Editing a minibinder against a DUF5615 domain

A phenylalanine on a strand near the end of the chain marks this site on a bacterial DUF5615 domain-containing protein. Around it lie helices bearing both hydrophobic and charged side chains. All structures and binding outcomes here are computed, and none has been checked by experiment.

Target: MEPSVRFYTDEHISHAVAIYLRQRGVDVVTAVDAGLLGAIDEAHLSYAWKHRRVLVTRDSDFLGLNAAGHKHAGIAFVPRAISIGAVLRGLLIIHTVYSAREMRGRVEFVT

Starting binder, 83 residues: NERAGLFSILSEEEFRRMLEKLERIAEEGLTEEELRDIFRFLKERVRASGSREIREEYLRFARRVYERFGGEISEEEFERIVR

The two are predicted to dock like this:
């Protein structure tokens, strides 16, 4: 069994990203869907870990949590200076090339 | 760049599997933009690996993609994408 990557987007990722990915058959949950608007970083990371979702974020504090040894199901880091099209294409590449197992504990960069 | 130190190192097996998945996608057709994004993604991981064998697999993959689907971009432009 090789489960596909599923995403969790924090509140700083445009909702359009979730809509587009879902149209392409990718399973995405947003912070709004999860009821985590305004939650601290550890709550977002914990939710994503518990639900086996790769966390999509622009917030470099999550890179710090990874470096500190916090468990997670994967982090896809999105630089602030790239177009929404580049964000979508980068997430589709990650979804294509990794299983959920391969993404566990991994940090990837969307560029 | 410190970002390169944050990448997990891919095994040769993981990289080969990744290339197989990408080759199937390439066979179905890619836009120029998708091609550029795929090769940018791969280049960063090839560099991070420091592996001659992974780099050689990358270059063979790039050549196969160009020969199969490269008619829409020049060889010079493709070389800039790959290098």

The binder's opening loop lies against target Phe109 and Arg106. Its first helix runs past target Thr96, Val97 and Tyr98, and its second stretches from target Arg89 to Thr111. Each step edits the best design so far, initially this starting binder. Residues belong to the binder unless identified as the target's.

1. Do L6M, S8R and E34S make the binder hold the target more tightly? Prediction: No, binding is weaker. In the loop, Met6 keeps the contact Leu6 has with target Phe109 and also reaches target Leu63. Arg8, however, puts a positive charge beside target Arg106, where serine is neutral, and repulsion may outweigh the added contact. Position 34 makes no lasting contact either way.

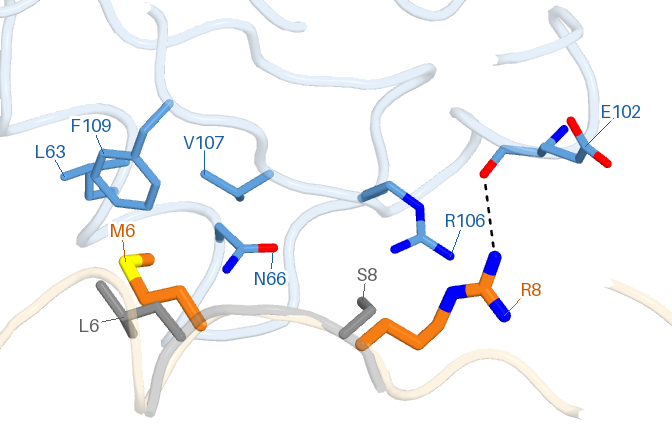
L6M and S8R near target Leu63, Arg106 and Phe109, with old side chains gray, new ones orange and target residues blue. The close-ups each come from a single predicted structure, whose polar contacts are dashed; some don't hold up in repeat predictions, and the text doesn't count them.

2. Do L6Q, K21L, L22F and D37N leave binding intact? Prediction: No, they impair it severely, and no reliable complex emerges. Gln6 is a more polar partner for target Phe109, and Asn37 lacks the charge for the salt bridge to target Arg89. The other edits reshape the first helix where it meets target Val97. Any of these could contribute.

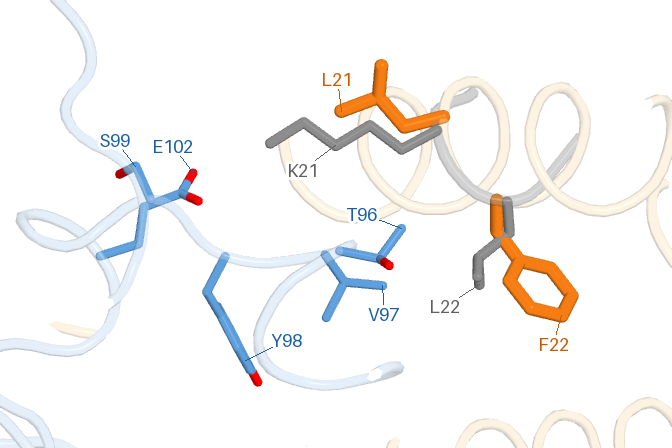
K21L and L22F overlaid on the earlier pose, near target Val97 and Glu102.

3. Should we worry about R3A, L10S, L22F and D37E? Prediction: Yes, binding is much worse, with no dependable pose. Ala3 removes most of a side chain that rests on target Phe109, and Ser10 makes a marginal contact polar. Glu37 keeps the charge facing target Arg89 but lengthens its reach. Phe22 may crowd target Val97, though it is never tested alone.

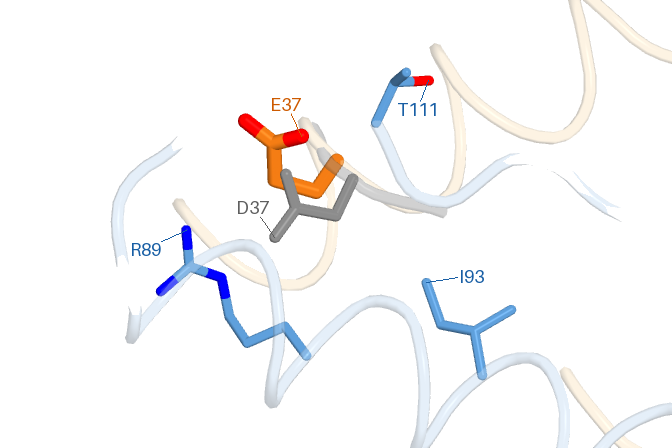
D37E overlaid on the earlier pose, near target Arg89 and Ile93.

4. Does the variant with L6R, E14L, I38N and R45E bind more tightly? Prediction: No, it is far weaker, and its placement is uncertain. Glu45 turns the second helix's salt bridge with target Glu108 into a likely repulsion. Arg6 brings charge to target Phe109. Glu14 and Ile38 only graze the target, although a polar Asn38 could unsettle the binder's own fold.

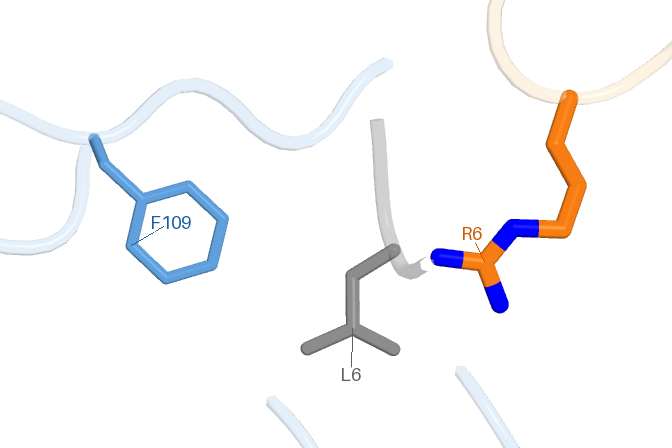
L6R overlaid on the earlier pose, beside target Phe109.

5. Does binding survive F7D, K21L and E33D? Prediction: No, it suffers badly, and the binder finds no convincing position. Asp7 replaces a ring lying against target Phe109 with a small acid, probably a poor match. Leu21 removes the charge from a residue beside target Val97, and the shorter Asp33 may struggle to reach target Arg89.

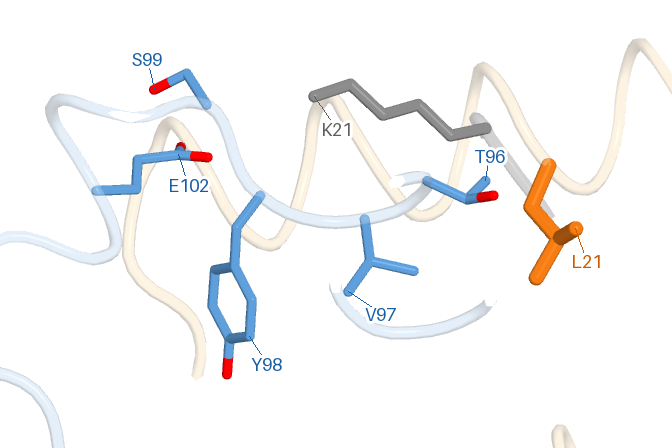
K21L overlaid on the earlier pose, near target Val97 and Glu102.

6. Are R3K, E33V and R45S cause for concern? Prediction: Yes, binding worsens sharply, leaving no trustworthy pose. Lys3 is a mild change beside target Phe109. Val33 and Ser45, however, cannot form the second helix's salt bridges with target Arg89 and Glu108, and giving up both is a plausible cause.

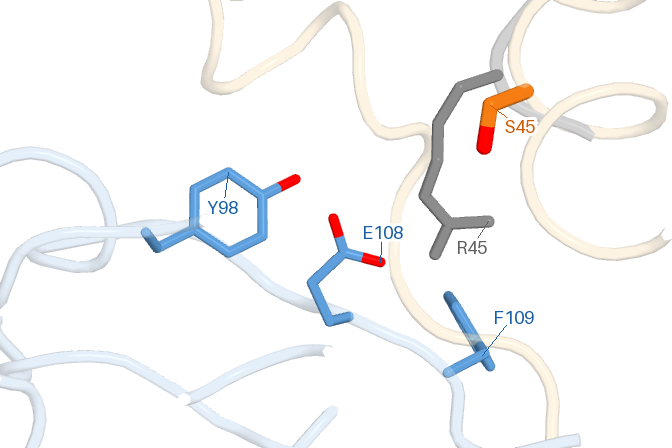
R45S overlaid on the earlier pose, near target Glu108 and Phe109.

7. Do R3Q, L6I, E14G and R40M tighten binding? Prediction: No, it is much weaker, and the complex is poorly defined. Gln3 and Ile6 alter the loop's fit against target Phe109. Glu14 and Arg40 only brush target Arg106 and Thr111, respectively, but glycine at 14 may loosen the first helix.

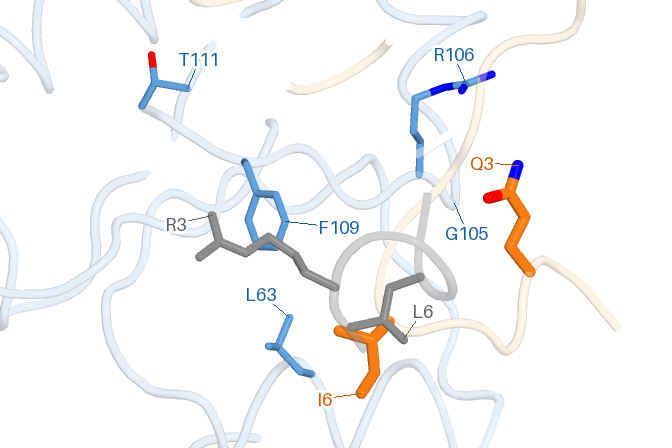
L6I and R3Q with target Leu63, Arg106 and Phe109.

8. Is binding preserved with L6I, L22I and R45K? Prediction: No, it is greatly impaired, with no credible pose. The isoleucines remain hydrophobic at positions facing target Phe109 and Val97, and lysine retains the charge facing target Glu108. Side-chain shape may matter, but the contacts do not explain so large a loss.

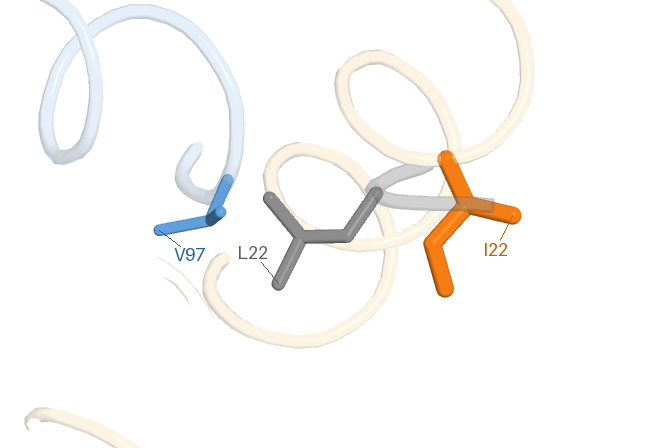
L22I overlaid on the earlier pose, beside target Val97.

9. Should S8L, L10V, E14H and K21E worry us? Prediction: Yes, binding is far worse, and no pose is well supported. Leu8 adds bulk against target Arg106, while positions 10 and 14 have only glancing contacts to lose. Glu21 reverses a charge beside target Val97, where it may be repelled by nearby target Glu102.

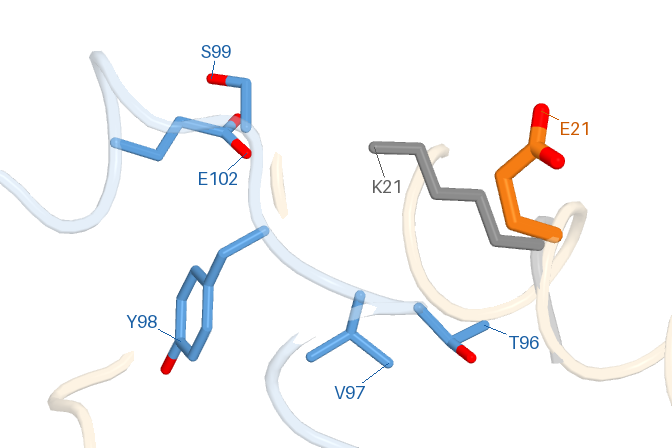
K21E overlaid on the earlier pose, near target Val97 and Glu102.

10. Do L6Y, S8T, M18I and E44F give tighter binding? Prediction: Yes, much tighter, and this becomes the best design so far. Tyr6 lies against target Leu63 instead of Phe109. Phe44 trades glutamate's hydrogen bond to target Thr111 for packing against target Phe109 and Thr111. Thr8 stays beside target Arg106 and adds hydrogen bonds to the backbone of target Val107, one from its own backbone. Phe7 now touches that valine too, while Ile18 keeps methionine's contacts with target Val97 and Tyr98. Threonine favors extended backbones and the rings cover hydrophobic surface, so both may help, but the credit is shared.

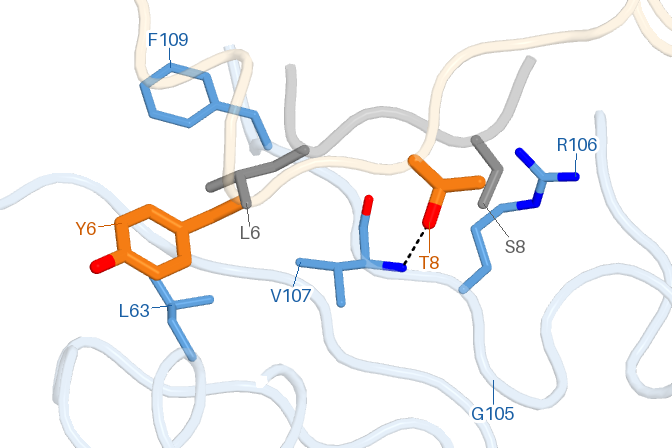
L6Y and S8T with target Leu63, Arg106, Val107 and Phe109.

11. Do T8E, K21F and R45K leave that interface intact? Prediction: No, binding is heavily impaired and the pose becomes unreliable. Glu8 lacks threonine's hydroxyl for bonding to target Val107. In the best design so far, Lys21 bonds to the backbone of target Val97 and pairs with target Glu102, which a phenylalanine side chain cannot do. Lys45 may not match arginine's joint hold on target Glu108 and the Phe109 backbone.

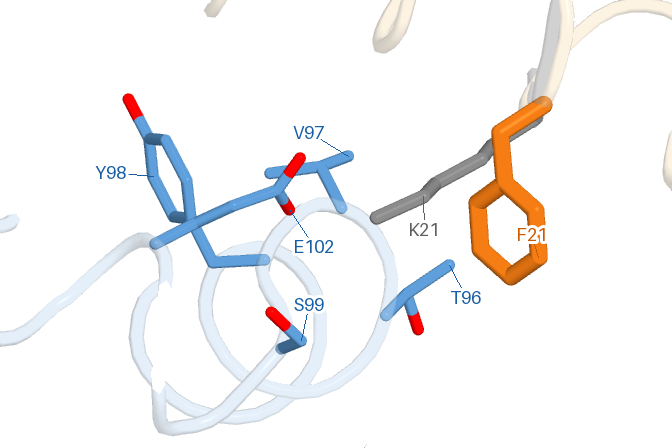
K21F overlaid on the earlier pose, near target Val97 and Glu102.

12. Is there reason to worry about T8E, L10F and F15R? Prediction: Yes, binding is much worse and the binder sits differently. Glu8 might seem a natural partner for target Arg106, yet it makes no lasting contact, and the bonds to target Val107 disappear. Neither Phe10 nor Arg15 engages the target. Phe15 has no steady target contact to lose, so replacing it may instead disturb the binder's fold.

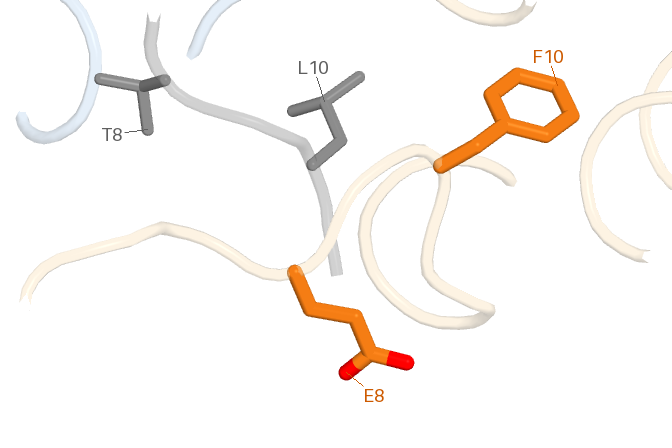
T8E and L10F, with the old binder overlaid on the new pose and no target residue near enough to draw.

13. Does the F7Y, F41L and F44L variant bind more tightly? Prediction: No, it is far weaker, and the pose shifts. Phe7 nestles among target Leu63, Phe77, Val107, Glu108 and Phe109, whereas Tyr7 meets target Tyr98 instead. Leu41 keeps target Val97 but loses Ile93, Leu44 disengages, and Thr8 loses its hydrogen bonds. The added hydroxyl may fit poorly, and the leucines may cover too little surface.

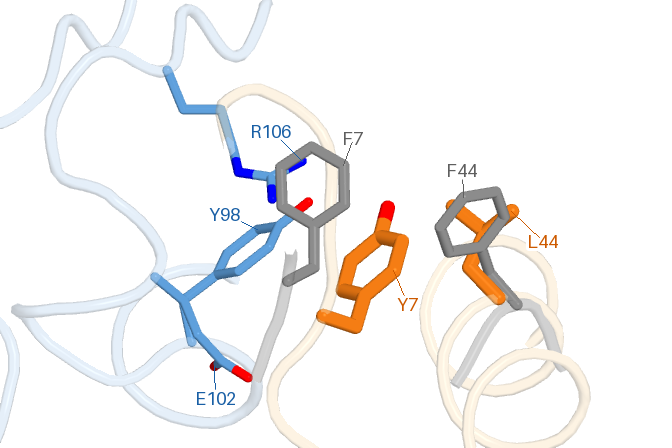
F7Y and F44L, with the old binder overlaid on the new pose, near target Tyr98, Glu102 and Arg106.

14. Does binding hold up under R3Y, L10V and D37S? Prediction: Yes, it improves, and this becomes the best design so far. Arg3 has no steady contact by now, whereas Tyr3 settles against target Ser60, Leu63 and Phe77, a largely hydrophobic patch suited to a ring. Ser37 exchanges the salt bridge with target Arg89 for a hydrogen bond. Nearby, Ile38 gains contact with target Ile93, and Arg40 and Phe41 bond to target Thr111. Val10 remains marginal. Either the new ring or a better seated second helix could account for the gain.

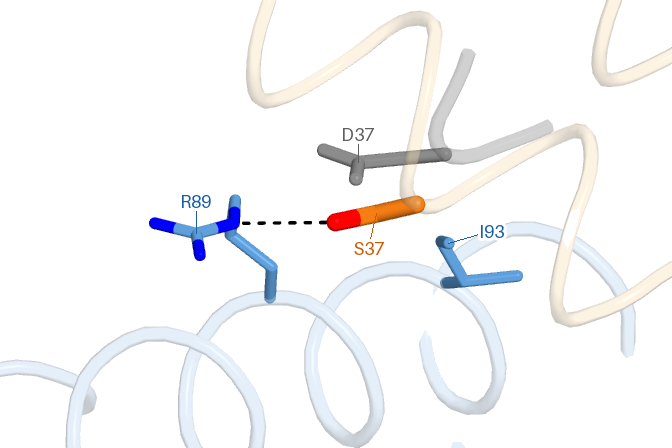
D37S beside target Arg89 and Ile93.

15. Should we be concerned about Y3G, F7I and E34D? Prediction: Yes, binding worsens. Gly3 and Ile7 only skim the target, and both lose contact with target Phe77. Glu2 gains a hydrogen bond to target Ser60, while Phe41 loses one to target Thr111. Position 34 stays peripheral, so the missing rings are the likeliest explanation.

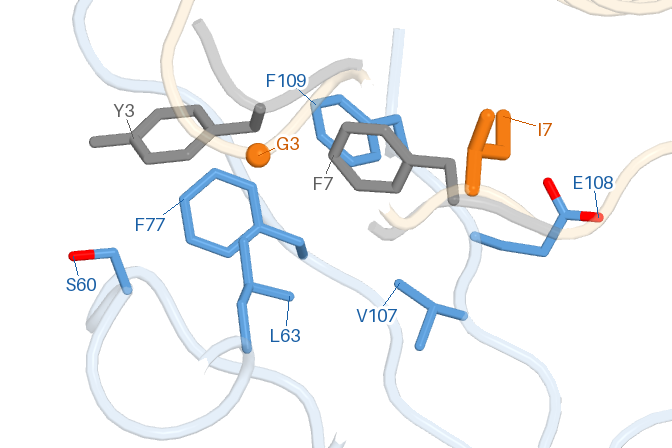
F7I and Y3G with target Ser60, Leu63, Phe77 and Phe109.

16. Do Y6V, K21Q and R45M strengthen binding? Prediction: No, it is much weaker, with no reliable placement. Val6 is probably too short to span target Leu63 and Ala67 as tyrosine does. Gln21 removes the charge from the residue bonding to target Val97, and Met45 cannot reproduce arginine's bonds to target Glu108 and the Phe109 backbone.

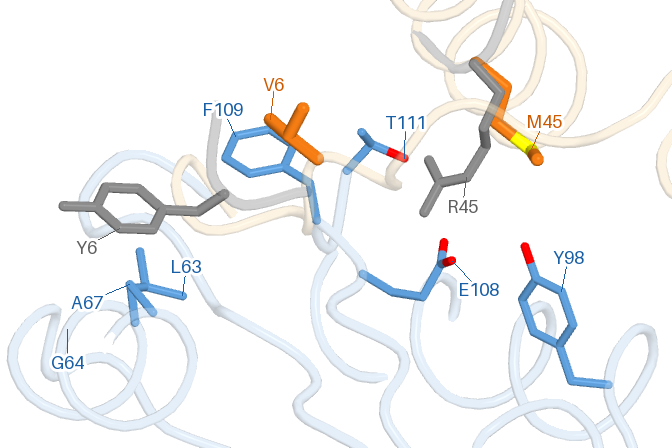
Y6V and R45M overlaid on the earlier pose, near target Leu63, Ala67, Glu108 and Phe109.

17. Do N1T, Y6H, F7K and S37T leave binding intact? Prediction: No, they impair it greatly and shift the pose. Thr1 and His6 make no lasting contact. Lys7 leaves phenylalanine's hydrophobic surroundings for target Arg106, and Tyr3 loses target Ser60 and Phe77. Thr37 keeps the hydrogen bond to target Arg89 and adds contact with target Ile93, which suggests the trouble lies in the more polar loop.

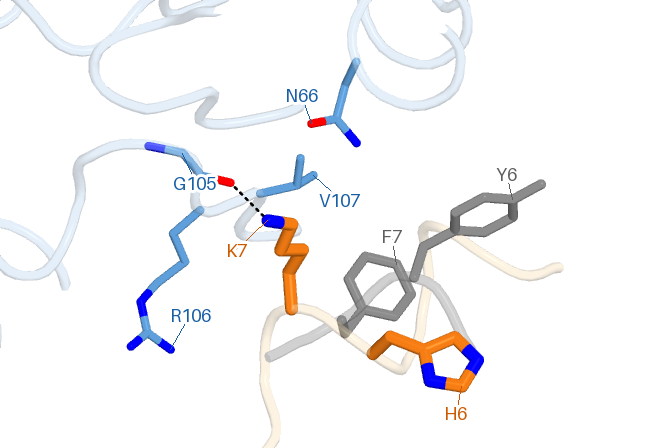
F7K and Y6H, with the old binder overlaid on the new pose, near target Asn66, Arg106 and Val107.

The best design overall comes from step 14 and carries R3Y, L6Y, S8T, L10V, M18I, D37S and E44F. It is predicted to bind far better than the starting binder, with a well-defined interface.

Final binder: NEYAGYFTIVSEEEFRRILEKLERIAEEGLTEEELRSIFRFLKFRVRASGSREIREEYLRFARRVYERFGGEISEEEFERIVR

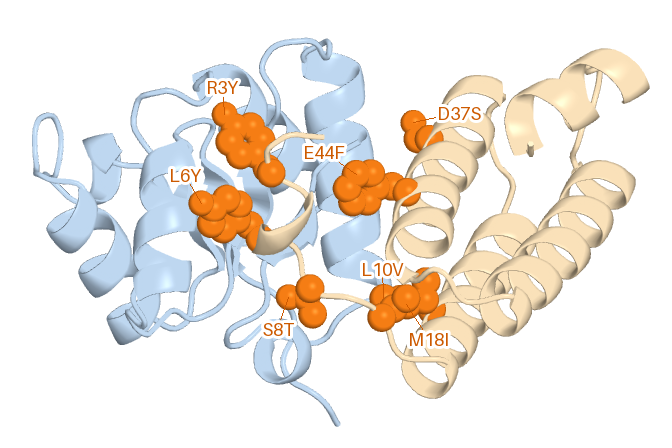
The final complex, with the target pale blue, the binder pale orange and side chains that differ from the start as orange spheres.

Since every step combines edits, advice on individual positions is an inference. The predictions favor an aromatic opening loop: Tyr3 against target Leu63 and Phe77, Tyr6 against target Leu63 and Ala67, and Phe7 among target Phe77, Val107 and Phe109. Small, neutral Thr8 ties that loop to the backbone of target Val107. On the helices, they favor hydrophobic Ile18, Leu22, Ile25, Ile38 and Phe41 over the target surface from Ile93 to Tyr98, with Phe44 covering target Phe109.

Polar partners complete the modelled interface. Arg45 pairs with target Glu108, Glu14 with target Arg106 and Arg17 with target Glu102, while Lys21 bonds to the backbone of target Val97. Target Arg89 takes a salt bridge from Glu33 and a hydrogen bond from Ser37, so position 37 need not be acidic.

The predictions weigh against shrinking the aromatic residues or making them more polar, and against either charge at position 8. Every variant that replaces Lys21, Leu22, Glu33 or Arg45 also fares much worse, even with similar side chains, so these are best kept.